Interviewer: The target is a LexA repressor DNA-binding domain-containing protein from Streptomyces.

Target sequence: MAGRSVRLVPDRAPGVAESALPAEYQRILVAVRQAAGPVATRQIGEVLGLEVGVRGKLEPLRGKLTKLADRGWLHKRPDGRFTVRP

Starting minibinder: SLEDYSVRELRNFLLGILEDLEEMEEKGDDDVEDIYQYMLNAYAIIKELVRKGALSSDDANEMERLTRIHKSLKGKGVSKSTIINFLKKVLGI

This is the structural model for those sequences.
Amino acid sequence: MAGRSVRLVPDRAPGVAESALPAEYQRILVAVRQAAGPVATRQIGEVLGLEVGVRGKLEPLRGKLTKLADRGWLHKRPDGRFTVRP
Amino acid sequence: SLEDYSVRELRNFLLGILEDLEEMEEKGDDDVEDIYQYMLNAYAIIKELVRKGALSSDDANEMERLTRIHKSLKGKGVSKSTIINFLKKVLGI
Repeated sequence: MAGRSVRLVPDRAPGVAESALPAEYQRILVAVRQAAGPVATRQIGEVLGLEVGVRGKLEPLRGKLTKLADRGWLHKRPDGRFTVRP
Repeated sequence: SLEDYSVRELRNFLLGILEDLEEMEEKGDDDVEDIYQYMLNAYAIIKELVRKGALSSDDANEMERLTRIHKSLKGKGVSKSTIINFLKKVLGI
């Protein structure tokens, strides 16, 4: 069993529920899903109660959004806004 | 891939970036990394618009220069208003 890595954020796949994600990632998905359309990182931060005008406060969120997009939970648009995957 | 979008769609993405930067300016939001990500996205779109013949290479070169200055000086060398005015010029508004 040595050498096998386990991801905290699994790839989106049939049979992988959102409940498999860490709680902070689940809150991000809820925020994006409940938005009226594509949302910017700042808008997601505002929904999550982050102090978006303070330098550096969005960096952890930005990394999480990138990871969710890389693993198929979100779609990142060319303008940098996010949507949930259909 | 950006090459699969039409000129109109690419211009609409640039408009979205401009609107987001204008909102940041209105709110006094100076998040250096957030602005940098918008600049990288805009640069990629402008390069594709140049490839499609919709913009001149001068626009891509200027966007590259602004992006590098912002990165190297951690946001202090290029104001949001400079970026906003450049994008307005590129969009013809």

Every structure and effect on binding here comes from a computational prediction, not a measurement.

What do Asp30Pro and Asp34Glu do to the binder?

Designer: Asp30, in a loop, has no steady target contact, while Asp34 on helix 2 forms a salt bridge with target Arg62. The variant is predicted to bind more tightly and becomes the parent sequence. Glu34 keeps the bridge, and Pro30 grazes target Gly53 and Arg55. A stiffer loop or a longer acidic side chain could explain the gain.

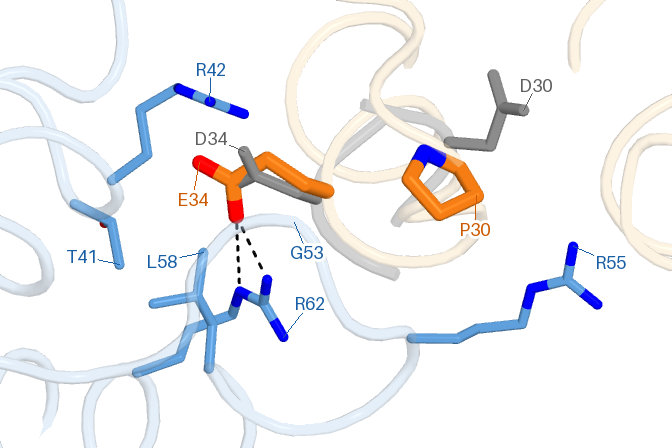
Asp30Pro and Asp34Glu near target Gly53, Arg55 and Arg62, with old side chains gray, new ones orange and target residues blue. Throughout, dashed lines are the polar contacts of just the one model drawn; the description keeps to bonds found in a majority of the models.

Interviewer: What about Asp20Gln with Glu33His?

Designer: Asp20 on helix 1 pairs with target Arg81, and Glu33 on helix 2 rests against target Glu59 despite their like charges. Predicted affinity is far lower, so neither substitution stays. No reliable binding arrangement emerges. Losing the Arg81 salt bridge is a plausible cause, though the histidine may contribute.

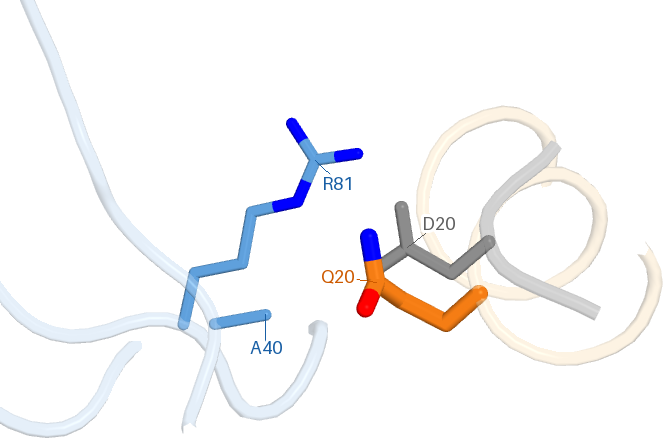
Asp20Gln beside target Ala40 and Arg81.

Interviewer: And Phe13Trp alone?

Designer: Phe13 on helix 1 lies against target Arg77, Pro78 and Asp79. Tryptophan is predicted to be strongly deleterious and is dropped. The binder can no longer be placed with confidence, perhaps because the larger ring does not fit this turn of the target.

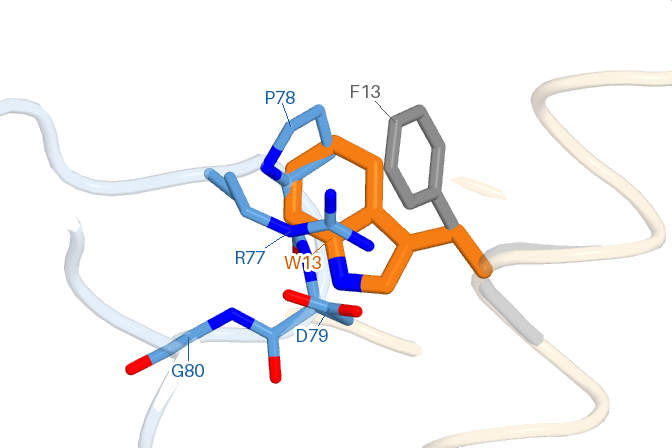
Phe13Trp overlaid on the parent's pose, by target Arg77, Pro78 and Asp79.

Interviewer: How do Tyr5Leu and Phe13Asp fare?

Designer: Tyr5, in a loop, leans on target Pro78, part of the patch Phe13 covers. This pair is predicted to bind far more weakly, and the parent sequence stands. The complex is uncertain, but removing both rings and putting an acid near target Asp79 probably suits that patch poorly.

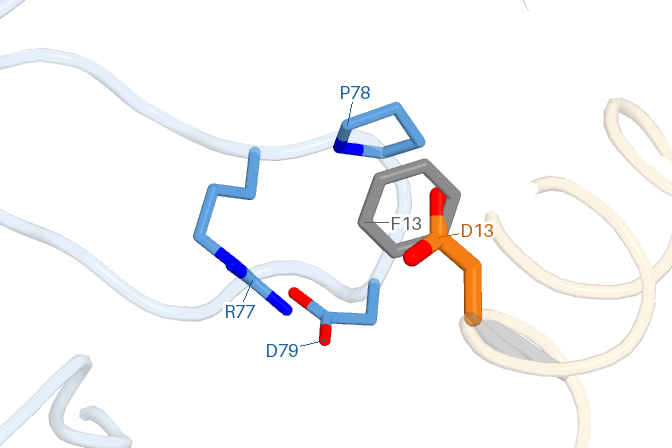
Phe13Asp overlaid on the parent's pose, by target Arg77, Pro78 and Asp79.

Interviewer: What happens with Ile17Lys and Pro30Thr?

Designer: Ile17 on helix 1 sits against target Asp79, and Pro30 brushes target Gly53 and Arg55. Predicted affinity is much lower, so both are discarded. There is no dependable structure to inspect. Lysine might seem a good partner for aspartate, but isoleucine's snug nonpolar packing may matter more.

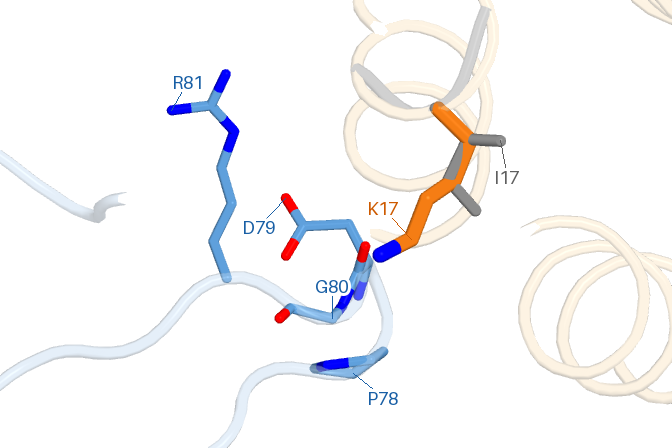
Ile17Lys overlaid on the parent's pose, near target Asp79 and Arg81.

Interviewer: And Phe13Lys with Pro30Trp?

Designer: These replace the ring on target Arg77 through Asp79 and the proline near target Gly53. Together they are predicted to be highly deleterious and are not kept. The binder finds no clear placement. Every replacement of Phe13 so far accompanies a large predicted loss, suggesting that its shape matters.

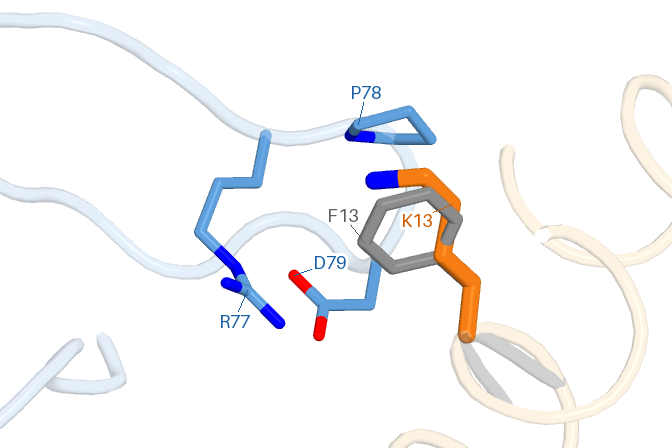
Phe13Lys overlaid on the parent's pose, by target Arg77, Pro78 and Asp79.

Interviewer: What if Pro30Trp comes with Ile45Val?

Designer: Pro30 has only its glancing contacts, while Ile45 on helix 2 presses on target Pro78. The variant is predicted to bind much more weakly and is set aside. Its docking is unresolved. Tryptophan may disturb the loop, or the shorter valine may leave a gap at Pro78.

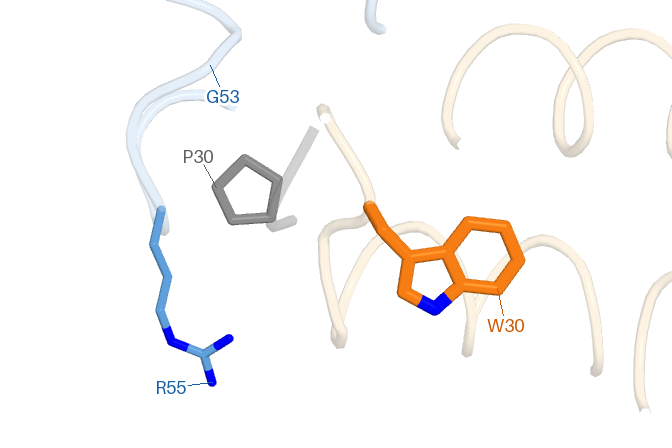
Pro30Trp near target Gly53 and Arg55.

Interviewer: What does Glu34Ala do?

Designer: Glu34 holds the salt bridge to target Arg62. With alanine, predicted affinity is lower, so glutamate stays. Ala34 hardly reaches Arg62, and binder Gln37 also loses its packing there. As a lone substitution, this supports the value of an acid at position 34.

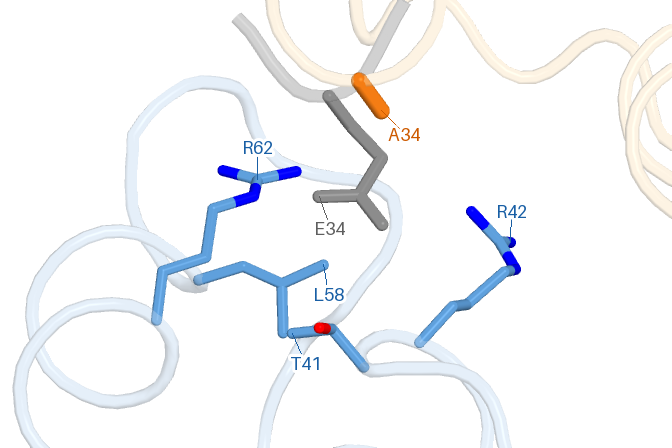
Glu34Ala among target Arg42, Leu58 and Arg62.

Interviewer: How about Met24Thr and Glu33Ser?

Designer: Met24 on helix 1 skims target Arg42, and Glu33 lies against target Glu59. The pair is predicted to be strongly deleterious, leaving the parent sequence unchanged. Thr24 still skims Arg42, Ser33 hydrogen-bonds to target Glu59 and Arg62, and binder Glu34 switches its bridge from Arg62 to Arg42. The new bonds may not repay lost packing, or both residues may weaken their helices.

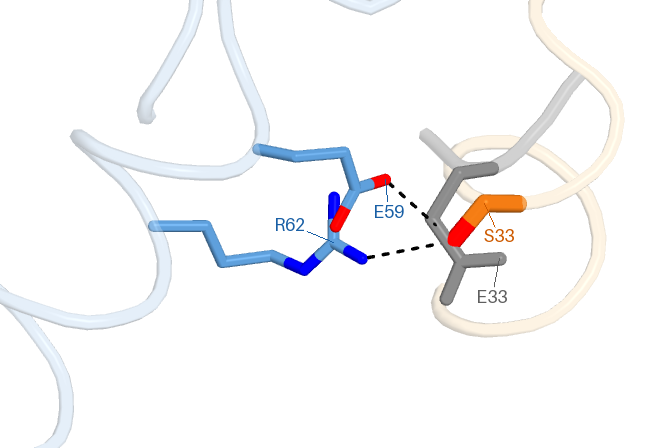
Glu33Ser beside target Glu59 and Arg62.

Interviewer: What comes of Leu15Lys with Lys27Glu?

Designer: Both are on helix 1, where Leu15 has no steady target contact and Lys27 sits near the similarly positive target Arg42. Predicted affinity is higher, and both enter the parent sequence. Neither new residue makes a lasting contact, while binder Glu34 moves its bridge from Arg62 to Arg42. Relief of repulsion may help, but this round cannot separate the two substitutions.

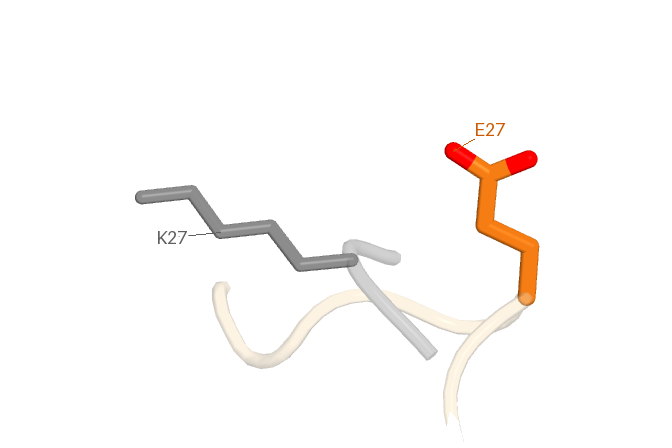
Lys27Glu, with the old binder overlaid on the new pose and no target residue close enough to draw.

Interviewer: And Lys52Gln?

Designer: Lys52 on helix 2 does not consistently touch the target. The substitution is predicted to be neutral and is not adopted. Glutamine makes no steady contact either, which probably explains the indifference.

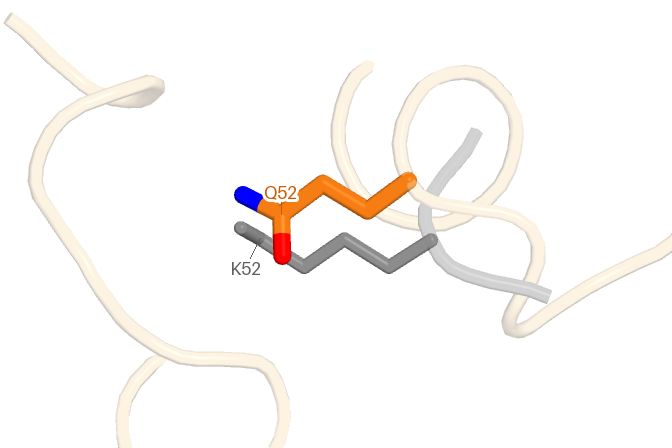
Lys52Gln, with no target residue close enough to draw.

Interviewer: What about Glu34Arg and Gln37Thr?

Designer: Glu34 now bridges to target Arg42, and Gln37, a helical turn along, rests on target Arg62. The variant is predicted to bind far more weakly and is rejected. No convincing complex forms in the prediction. An arginine facing two target arginines is likely repelled, and shortening residue 37 may add to the cost.

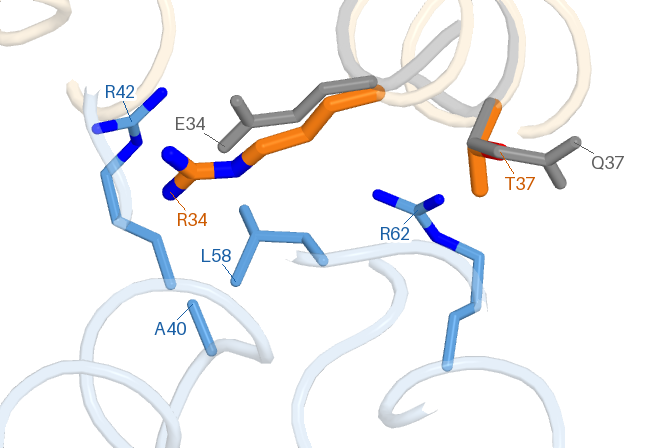
Glu34Arg and Gln37Thr overlaid on the parent's pose, near target Arg42, Leu58 and Arg62.

Interviewer: How do Gly16Val and Glu27Lys turn out?

Designer: Neither Gly16 nor Glu27, both on helix 1, has a steady target contact. The pair is predicted to be beneficial and is carried forward. Val16 nestles against target Asp79 and Arg81, while the restored Lys27 again sits near target Arg42. Binder Glu34 returns to Arg62, and binder Asp31 no longer lies near the like-charged target Glu59. Valine's added packing is the likelier explanation, though it is not isolated.

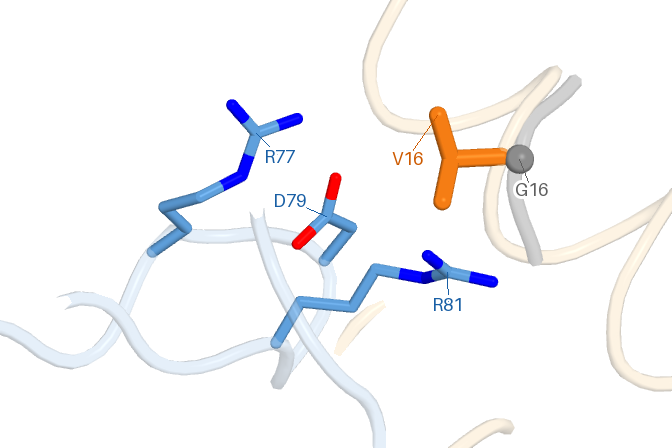
Gly16Val beside target Arg77, Asp79 and Arg81.

Interviewer: What does Asn41Asp change?

Designer: Asn41 on helix 2 lightly touches target Pro78, Asp79 and Gly80. Predicted affinity is about the same, so asparagine remains. Aspartate keeps those faint contacts and adds one with target Lys76, all apparently too slight to matter.

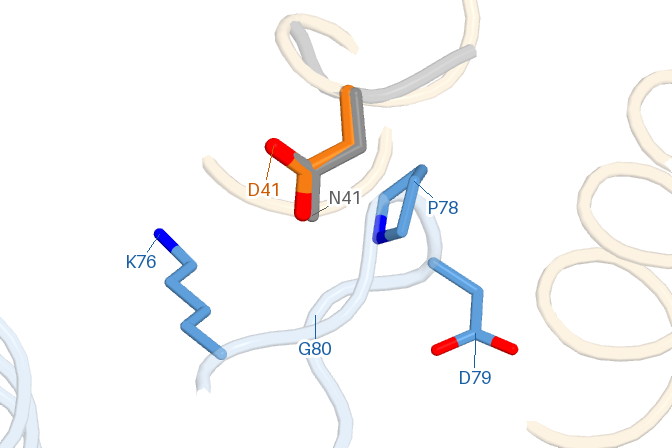
Asn41Asp near target Lys76, Pro78, Asp79 and Gly80.

Interviewer: And Lys74Asp?

Designer: Lys74 sits in a loop with no regular partner on the target. This variant is predicted to bind more tightly and becomes the parent sequence. Asp74 forms a salt bridge with target Arg55, the probable source of the gain, since no other substitution accompanies it.

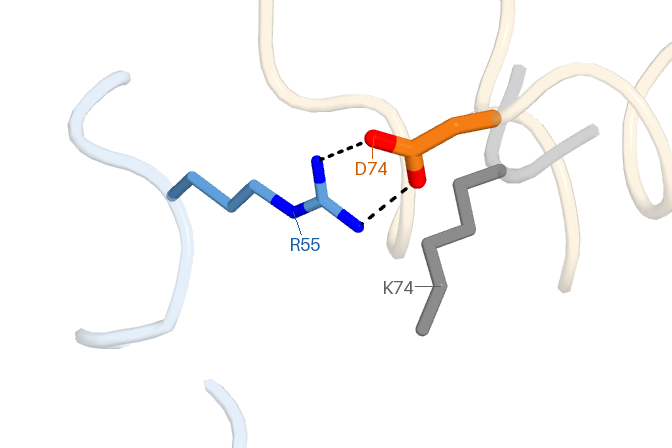
Lys74Asp beside target Arg55.

Interviewer: What happens with Tyr5Val and Asp29Asn?

Designer: Tyr5 leans on target Pro78, and the loop residue Asp29 grazes target Arg42 and Gly53. Predicted affinity is far lower, and neither is retained. The binding geometry is uncertain. Losing the tyrosine ring again looks costly, but removing an acid near Arg42 could also be responsible.

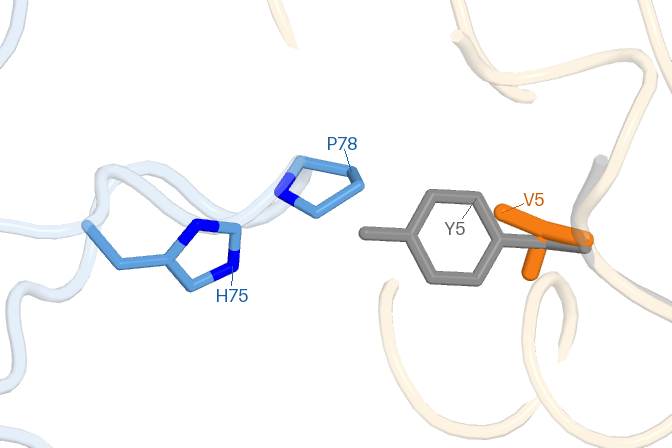
Tyr5Val overlaid on the parent's pose, near target His75 and Pro78.

Interviewer: And Pro30Thr by itself?

Designer: Pro30 now rests on target Gly53. Threonine is predicted to be neutral, so proline stays. Thr30 has no steady contact, while binder Met24 gains packing on target Arg42. This tolerance suggests that Ile17Lys drives the predicted loss in their shared round, although the parent sequence differs.

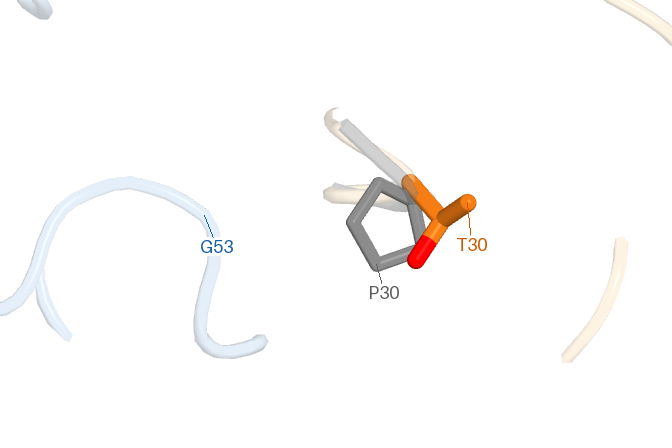
Pro30Thr near target Gly53.

Interviewer: Which design is best overall?

Designer: The one carrying Leu15Lys, Gly16Val, Asp30Pro, Asp34Glu and Lys74Asp. It is predicted to bind far more tightly than the starting design, with a confidently modelled interface.

Its sequence: SLEDYSVRELRNFLKVILEDLEEMEEKGDPDVEEIYQYMLNAYAIIKELVRKGALSSDDANEMERLTRIHKSLDGKGVSKSTIINFLKKVLGI

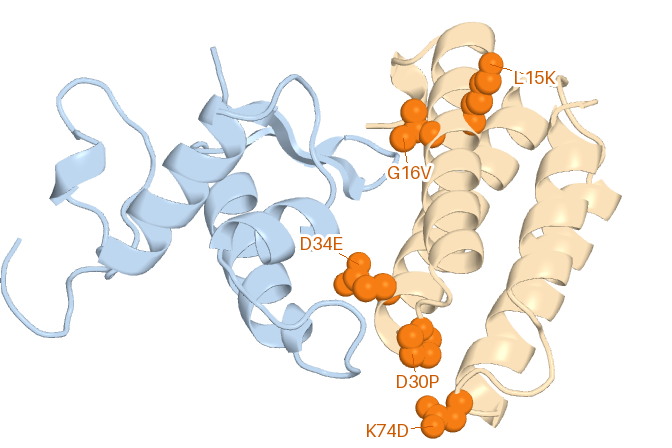
The whole final complex, with the target pale blue, the binder pale orange and side chains that differ from the start as orange spheres.

Interviewer: So what does this target want from a binder?

Designer: The predictions favor close packing around target Arg77, Pro78 and Asp79. Binder Phe13 has the clearest support, since even tryptophan is predicted to be deleterious there. Leu2, Tyr5, Val16, Ile17 and Ile45 surround that patch with nonpolar or aromatic side chains, though none is tested alone.

They also favor acids facing the target's arginines: binder Glu34 with Arg62 and Asp74 with Arg55, each backed by a single substitution, and probably Asp20 with Arg81. In the best design's model, binder Glu23 also pairs with target Arg42, and binder Glu33 with target Arg55.

They argue against resizing or charging position 13, removing or reversing the charge at 34 and, less certainly, putting lysine at 17 or trimming the side chains around target Pro78. Binder positions 30, 41 and 52 tolerate threonine, aspartate and glutamine respectively, with no predicted gain.